Mutating a minibinder against a bacterial ABM domain-containing protein

The target is an ABM domain-containing protein from bacteria, with this sequence: MEERITIACYKPKSGKAEALRQLMKTHLPTLKEQKLVTERASIMMEAKDGTILEVFEWKSQAAIDQAHSNPAVLKMWEKFGEVCEYIPIGKVEEAADLFSGFTPFI

The starting design is an 88-residue minibinder: LKDVSEEEFERILARVKEVLSEREEFREAVREADEYTVKHIEGPWYWAMLRNAETGRAIKADAKLDENGNIKVLIVFRGYGPDAVIKQ

The two are predicted to dock like this:
């Protein structure tokens, strides 16, 4: 099995929550356009502190590596750096719950 | 990915280490690294890897340089996507 599923957590910077929400809409489509992810739909959700969680499926470790040398992807990720910080899922408060609950992000 | 000159390798690696070391979460990985790679991606973008050969742990980064050769943006990753985007 070559596929890799990732849980990415995007904590908005002060005053940047709406900007982050708009950028999130471009993330998987950009990766799909670059043929780096599978056809599996992503799942996005919002934590109570405004952190957005995205569950998505990379085609392979090679695709992950290629993303980090893909100019279109780097341009997109540079924009994410303007609006959020990446945090580990373990720092999301809900992650400590036996059944973690989140608001759907559509 | 393209090779870089020895001068570029040393300069870019030093800059990457400096920026990473400003963040507590990356300091240990920088200290324990003993293998290094620097490659040119396209335009101002370079790729760097700092790795500990014994443990296999690595920090990888995409570095965007300014016109003076300093890091303008560093995209840091250790797993399945960016861990940080650091602007200078």
């Amino acid at each position: 099995m070559e596929e890799r599923i990732t849980i990415a957590c995007y904590k908005p910077k002060s005053g940047k929550a709406e900007a982050l929400r708009q950028l999130m809409k471009t993330h998987l489509p950009t990766l799909k356009e670059q043929k780096l992810v599978t056809e599996r739909a992503s799942i996005m959700m919002e934590a109570k502190d405004g952190t957005i969680l995205e569950v998505f499926e990379w085609k392979s470790q090679a695709a992950i590596d290629q993303a980090h040398s893909n100019p279109a992807v780097l341009k997109m990720w540079e924009k994410f750096g303007e609006v959020c910080e990446y945090i580990p899922i373990g720092k999301v408060e809900e992650a400590a719950d036996l059944f973690s609950g989140f608001t759907p992000f559509i | 990915l393209k090779d870089v000159s020895e001068e570029e390798f040393e300069r870019i690696l030093a800059r990457v280490k400096e920026v990473l070391s400003e963040r507590e979460e990356f300091r240990e990985a920088v200290r324990e690294a003993d293998e290094y790679t620097v490659k040119h991606i396209e335009g101002p973008w370079y790729w760097a890897m700092l790795r500990n050969a014994e443990t296999g742990r690595a920090i990888k980064a995409d570095a965007k340089l300014d016109e003076n050769g300093n890091i303008k943006v560093l995209i840091v990753f250790r797993g399945y996507g960016p861990d940080a985007v650091i602007k200078q």

Every structure and every effect on binding described here is a computed prediction, and none has been measured.

In the first step, D83E+K87R is expected to improve binding over the starting design. Both mutations lie in the binder's fifth strand and keep the original charge. E83 only grazes the target's Y86, as D83 did, and R87 takes over from K87 in lying against the target's E82 and forming a salt bridge with it. The contacts do not explain the gain, and neither mutation can be credited alone. Both are carried forward in the best design so far.

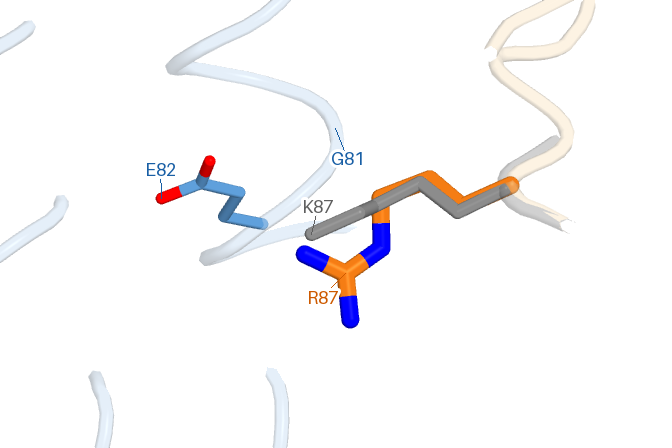
The binder's K87R is shown near the target's G81 and E82, with the old side chain in gray, the new one in orange and target residues in blue. The close-ups each come from a single predicted structure, whose polar contacts are dashed; only those that persist from model to model count as bonds in the text.

Checked in silico, I41T+D62K looks like a large downgrade. In the best design so far, I41 on the binder's first strand rests against the target's S69 and P71, while D62 on the third strand hydrogen-bonds to the target's H68 and touches its L74. The variant cannot be placed on the target with confidence, so it has no new contacts to read. Threonine offers less nonpolar surface, and lysine is longer than aspartate and opposite in charge. Either could be responsible, and neither is kept.

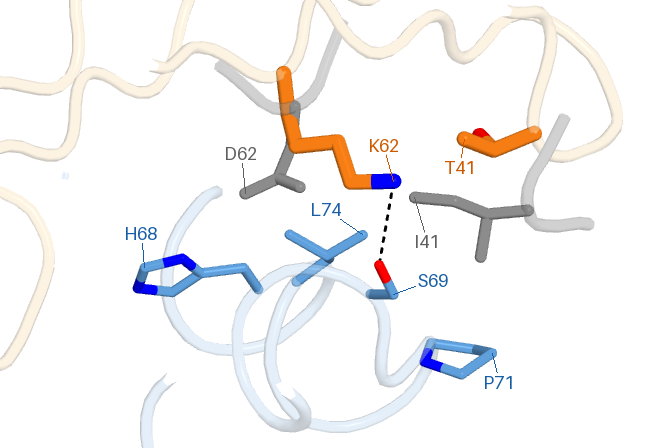
The binder's D62K and I41T are shown with the target's H68, S69, P71 and L74.

For the W47F variant, the predicted interface binds about as well as that of the best design so far. W47, on the binder's second strand, only brushes the target's H68, and the smaller phenylalanine ring settles against it more fully. That added contact brings no clear benefit here, so W47 stays.

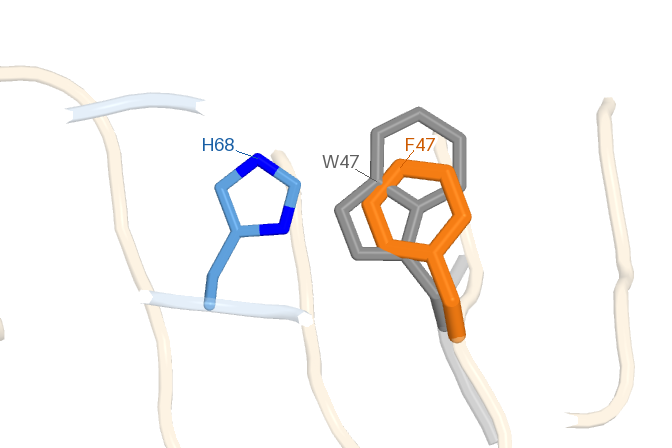
The binder's W47F is shown beside the target's H68.

Next comes Y80R+P82T, and the computed verdict is an impaired binder. Both positions are in a binder loop. Y80 hydrogen-bonds to the target's R4, lies against R4, T6 and I64, and makes a backbone hydrogen bond with the target's W58. Arginine keeps only the contact with R4, and puts one positive charge beside another. Meanwhile the binder's P82 touches the target's W77 and Y86, whereas threonine reaches only Y86. Repulsion and lost packing are both plausible causes, and the pair is dropped.

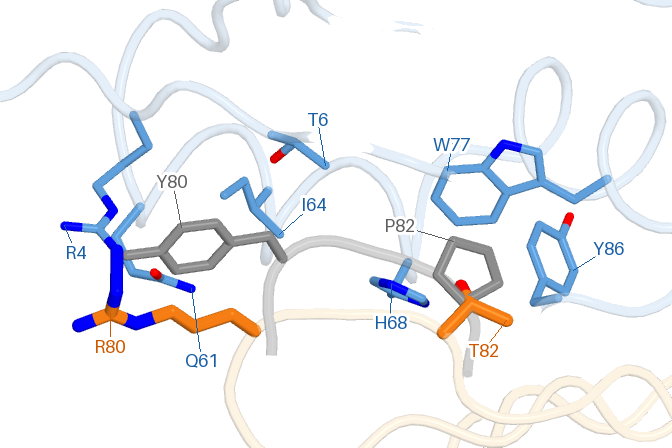
The binder's Y80R and P82T are shown with target residues including R4, T6, I64, W77 and Y86.

I41T+V85M makes predicted binding much weaker, and leaves no reliable model of the complex. The binder's V85, on the fifth strand, sits against the target's G81. Glycine has no side chain, so a short neighbor can approach the helix closely, and methionine may be too long for that spot. However, I41T again alters the contact with the target's S69 and P71. Its presence in two badly affected variants makes it a suspect without isolating it. Neither mutation is retained.

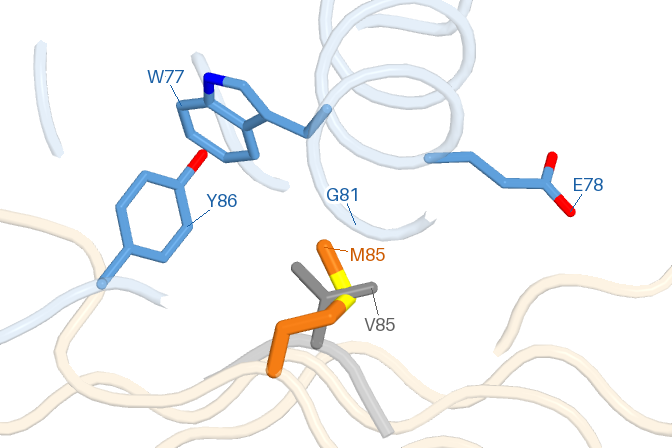
The binder's V85M is shown with the target's W77, E78, G81 and Y86.

The I75N variant is thought to leave the binder far less able to bind the target. I75, on the binder's fourth strand, lies against the target's W77, and with asparagine there the binding arrangement becomes uncertain. This is a single mutation, so the effect belongs to this position. A likely reading is that the tryptophan needs a well-fitting nonpolar partner, which a small polar amide cannot supply. I75 stays.

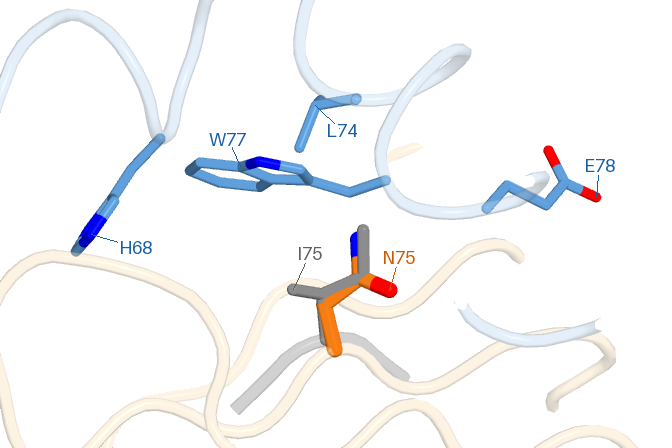
The binder's I75N is shown with the target's H68, L74, W77 and E78.

E83R is expected to weaken binding. Glutamate and arginine at this fifth-strand position both make only glancing contact with the target's Y86, so the contacts do not account for the difference. Charge acts at a distance, and its reversal may matter, but that is a guess. The binder keeps E83.

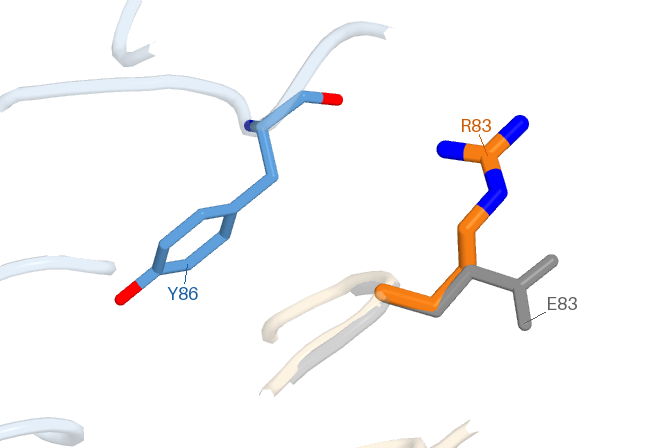
The binder's E83R is shown beside the target's Y86.

An in silico check of K64V suggests a severe downgrade. K64, on the binder's third strand, lies along the target's E78 and forms a salt bridge with it. Valine has neither the reach nor the charge to do this, and the variant finds no dependable position on the target. The pairing with E78 therefore appears to be an anchor of the interface, and K64 is kept.

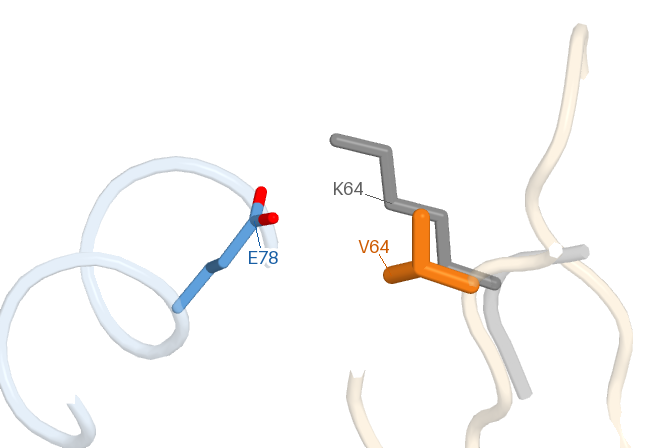
The binder's K64V is shown beside the target's E78.

With D62T, the modelled interface binds much as before. The binder's D62 hydrogen-bonds to the target's H68 and touches both H68 and L74. Threonine keeps the L74 contact and hydrogen-bonds to the backbone of H68, while the binder's F77 gains contact with the target's W77. The negative charge at position 62 thus seems dispensable, at least when another small residue replaces it. With no clear gain, D62T is not adopted.

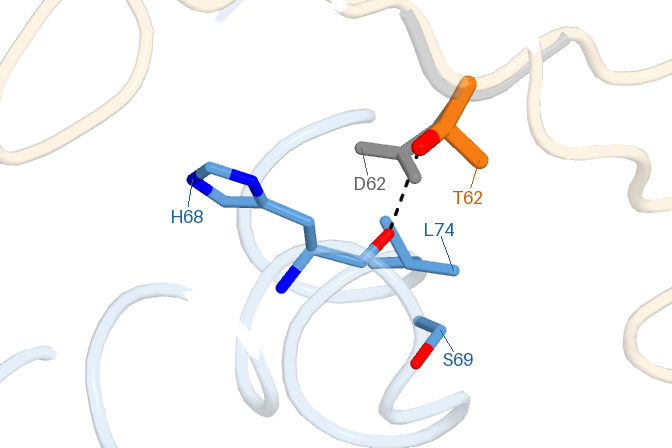
The binder's D62T is shown with the target's H68, S69 and L74.

For R87Q, the predicted verdict is an equivalent binder. The binder's R87 lies against the target's E82 and forms a salt bridge, and glutamine exchanges this for a hydrogen bond to the backbone of the target's E78. Compare K64V, where removing a salt bridge came with a large predicted cost. Either the new bond compensates, or the E82 pairing contributes little. R87 remains.

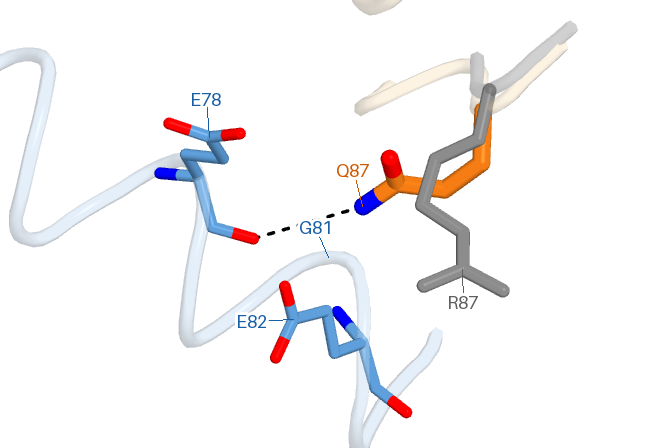
The binder's R87Q is shown with the target's E78, G81 and E82.

D62P makes binding stronger in the prediction. Proline gives up the aspartate's hydrogen bond and contact with the target's H68, keeping only the contact with its L74. Around it, the binder's W47 gains contact with the target's S69, and the binder's F77 with the target's W77. The binder's Y80 leaves the target's T6 and moves its backbone hydrogen bond from W58 to H68. Proline often disrupts strands, but here a compact, nonpolar ring may suit the neighboring leucine and let the surfaces settle together. D62P joins the best design so far.

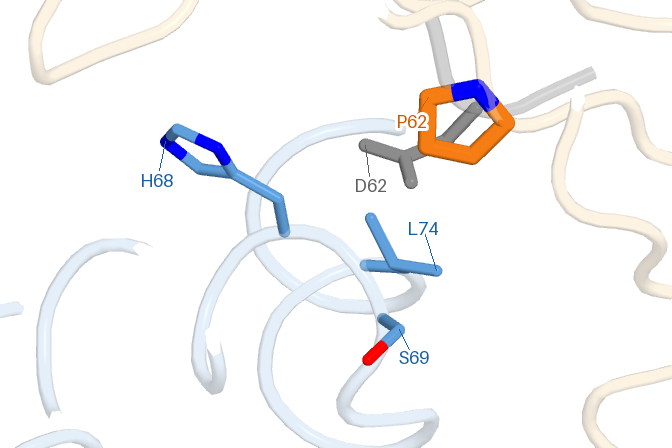
The binder's D62P is shown with the target's H68, S69 and L74.

W47F, tried now alongside P62, is thought to leave the binder better able to bind. Tryptophan was touching the target's S69, and phenylalanine lies against its H68. The binder's L1 picks up S69 and its K60 comes against H68, although Y80 loses its backbone hydrogen bond to that histidine. The same mutation made no clear difference with D62 present, so its value depends on context, perhaps because proline has freed space around H68. W47F is carried forward.

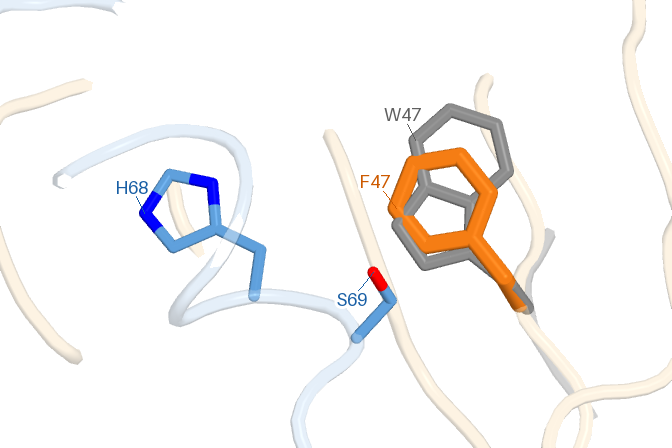
The binder's W47F is shown with the target's H68 and S69.

V19I is expected to improve binding. Position 19 is in the binder's first helix, and neither valine nor isoleucine makes a lasting contact with the target. Elsewhere, the binder's K60 gains a hydrogen bond to the target's H68, and Y80 recovers its backbone hydrogen bond to the same residue. The effect is presumably indirect, with the extra carbon perhaps adjusting how the helix supports the binding strands. V19I enters the best design so far.

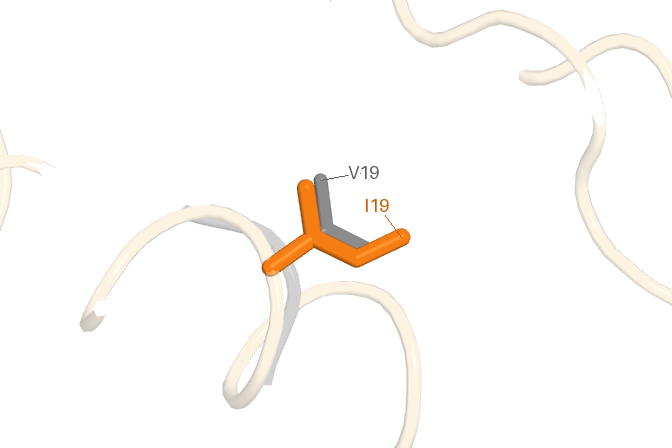
The binder's V19I is shown, with no target residue close enough to be drawn.

Checked in silico, I75Q+F77L looks like a major downgrade. On the binder's fourth strand, I75 covers the target's L74 and W77, and F77 touches both of these and H68. In the variant the binder shifts. Q75 meets the target's W77 and Y86, and L77 meets its I64, D65 and H68, so neither covers the target's L74. The binder's K60 also loses H68, and its V73 loses E78. New contacts form, including some from the binder's own L74, but apparently do not make up for the disturbed nonpolar center. The two mutations cannot be separated, and both are dropped.

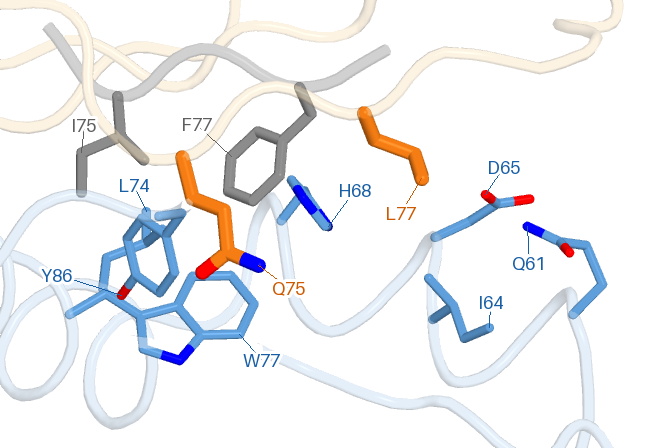
The binder's F77L and I75Q are shown with target residues including I64, D65, H68, L74, W77 and Y86.

For the R87D variant, the predicted interface binds about the same. By now the binder's R87 touches the target's E82 and hydrogen-bonds to the backbone of E78, while aspartate makes no persistent target contact. Since both removing and reversing the charge are tolerated, position 87 probably contributes little. R87 stays.

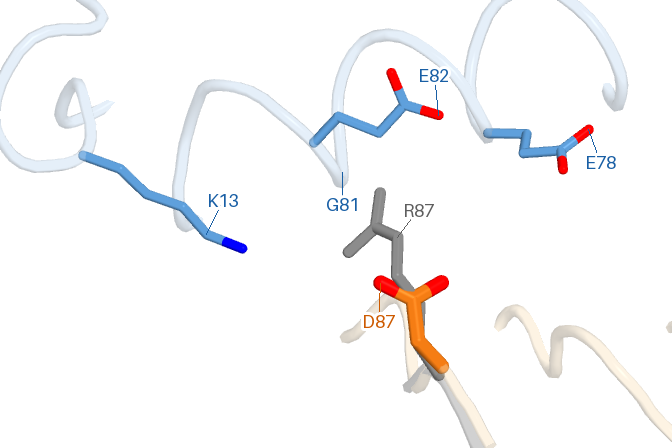
The binder's R87D is shown with the target's K13, E78, G81 and E82.

The computed verdict on I75L+E83D is a heavily impaired binder. Leucine at 75 touches the target's W77 and Y86 but loses its L74, and aspartate at 83 loses the faint contact with Y86. The binder again shifts, with its F77 leaving the target's L74, its V73 leaving E78 and its K60 losing the hydrogen bond to H68. Fresh contacts, such as the binder's W45 with the target's K75, do not rescue it. E83D merely restores the starting residue, so I75L is the likelier cause, though it is not tested alone. If so, isoleucine's branching matters as well as its nonpolar character. Neither mutation is kept.

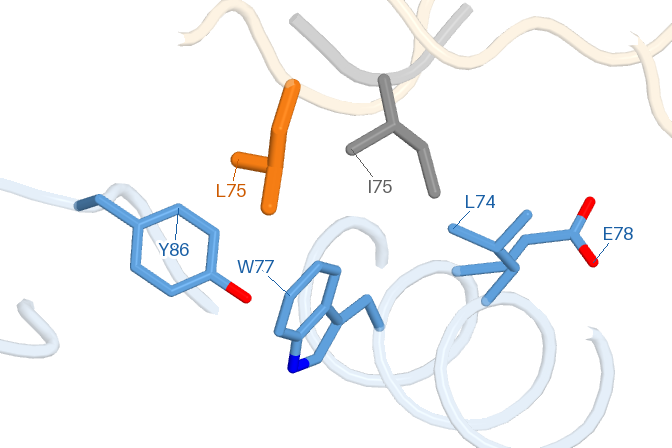
The binder's I75L is shown with the target's L74, W77, E78 and Y86.

F47V makes predicted binding weaker. The binder's F47 now only skims the target's H68 and S69, and valine holds no regular contact at all. The binder's Y80 regains the target's T6 but loses its backbone hydrogen bond to H68, while the binder's K60 loses its salt bridge with D65 and its W45 loses E78. An aromatic ring here may help position its neighbors even when it scarcely touches the target. F47 is retained.

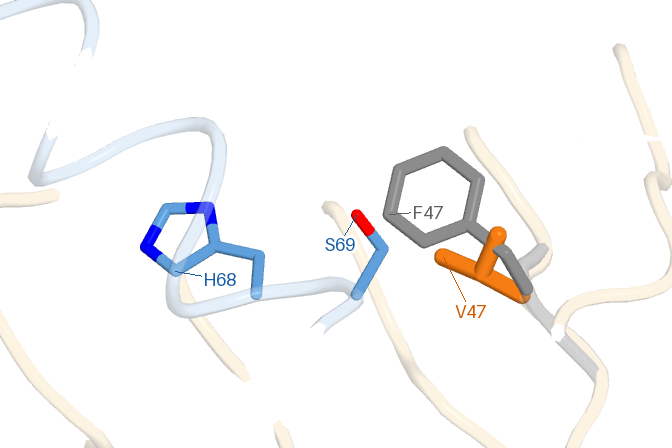
The binder's F47V is shown with the target's H68 and S69.

P62L is thought to leave the binder much less able to bind. Leucine keeps proline's contact with the target's L74 and adds H68. The binder's F77, however, loses the target's L74, and its Y80 gives up the backbone hydrogen bond to H68 while gaining T6. Aspartate, threonine and proline are all accommodated here, which suggests that leucine is too bulky and displaces its neighbors. P62 stays.

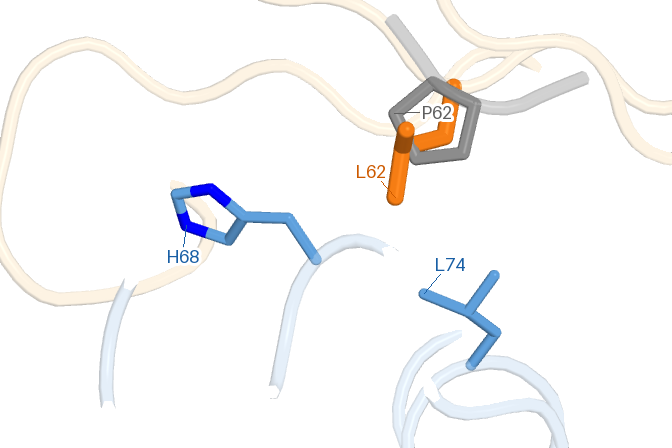
The binder's P62L is shown with the target's H68 and L74.

P62V+Y80Q is expected to weaken binding. Valine touches the target's L74 as proline does. Glutamine keeps the tyrosine's contact with the target's I64 and its backbone hydrogen bond to H68, but abandons R4 and hydrogen-bonds to T6. The binder's K60 also loses H68, and its I41 loses P71. The cost could come from removing the aromatic ring beside R4, the proline's rigidity, or both. The pair is not adopted.

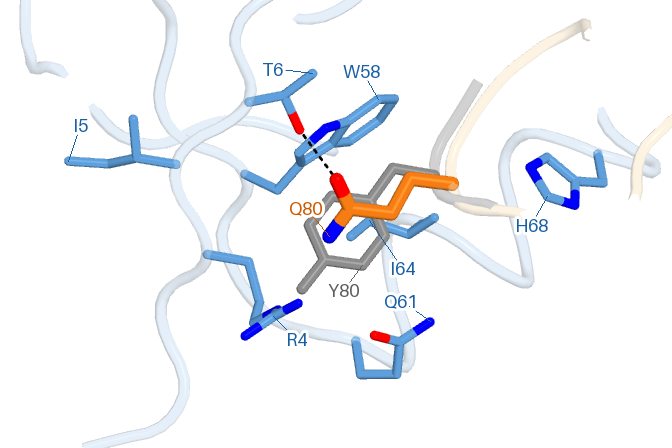
The binder's Y80Q is shown with target residues including R4, T6, I64 and H68.

The best design overall carries V19I+W47F+D62P+D83E+K87R and is predicted to bind far better than the starting design, with a confidently modelled interface. Its sequence is: LKDVSEEEFERILARVKEILSEREEFREAVREADEYTVKHIEGPWYFAMLRNAETGRAIKAPAKLDENGNIKVLIVFRGYGPEAVIRQ

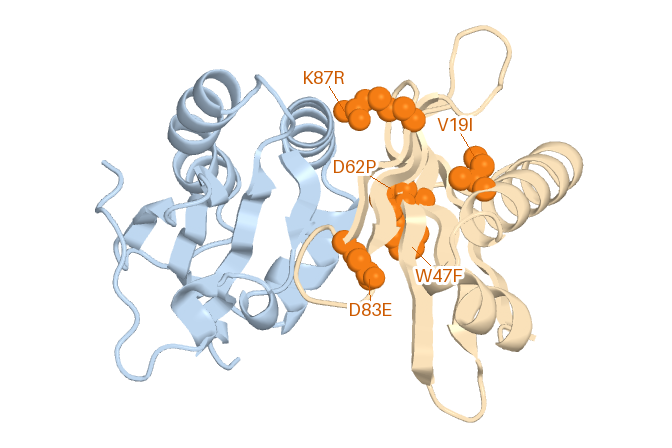
The whole final complex is shown with the target in pale blue, the binder in pale orange and the side chains that differ from the start as orange spheres.

The predictions favor a binder that closely covers the target's helical residues H68, L74, W77 and E78. At the center, they favor isoleucine at binder position 75, with F77 beside it, against the target's L74 and W77. Every variant that replaces I75 fares far worse, although only asparagine is tested alone. They also favor lysine at binder position 64 for its salt bridge with the target's E78, which the binder's W45 and V73 also touch.

Around the target's H68, the preferred combination is a compact proline at binder position 62 and phenylalanine at 47, with K60 reaching the target's H68 and D65. Isoleucine at binder position 19 appears to help from outside the interface. Toward the edges, the favored design keeps its I41 on the target's S69 and P71, its Y80 on R4 and I64, its P82 on W77 and Y86, and its V85 on G81, though the evidence for these comes only from paired mutations. Binder position 87 is tolerant, and glutamate is preferred to arginine at 83.

The predictions argue against a polar residue at binder position 75, leucine at 62, valine at 47 or 64 and, less certainly, a positive charge facing the target's R4. They favor side chains that preserve the fit around the target's H68, L74 and W77 over those that add a contact while dislodging their neighbors.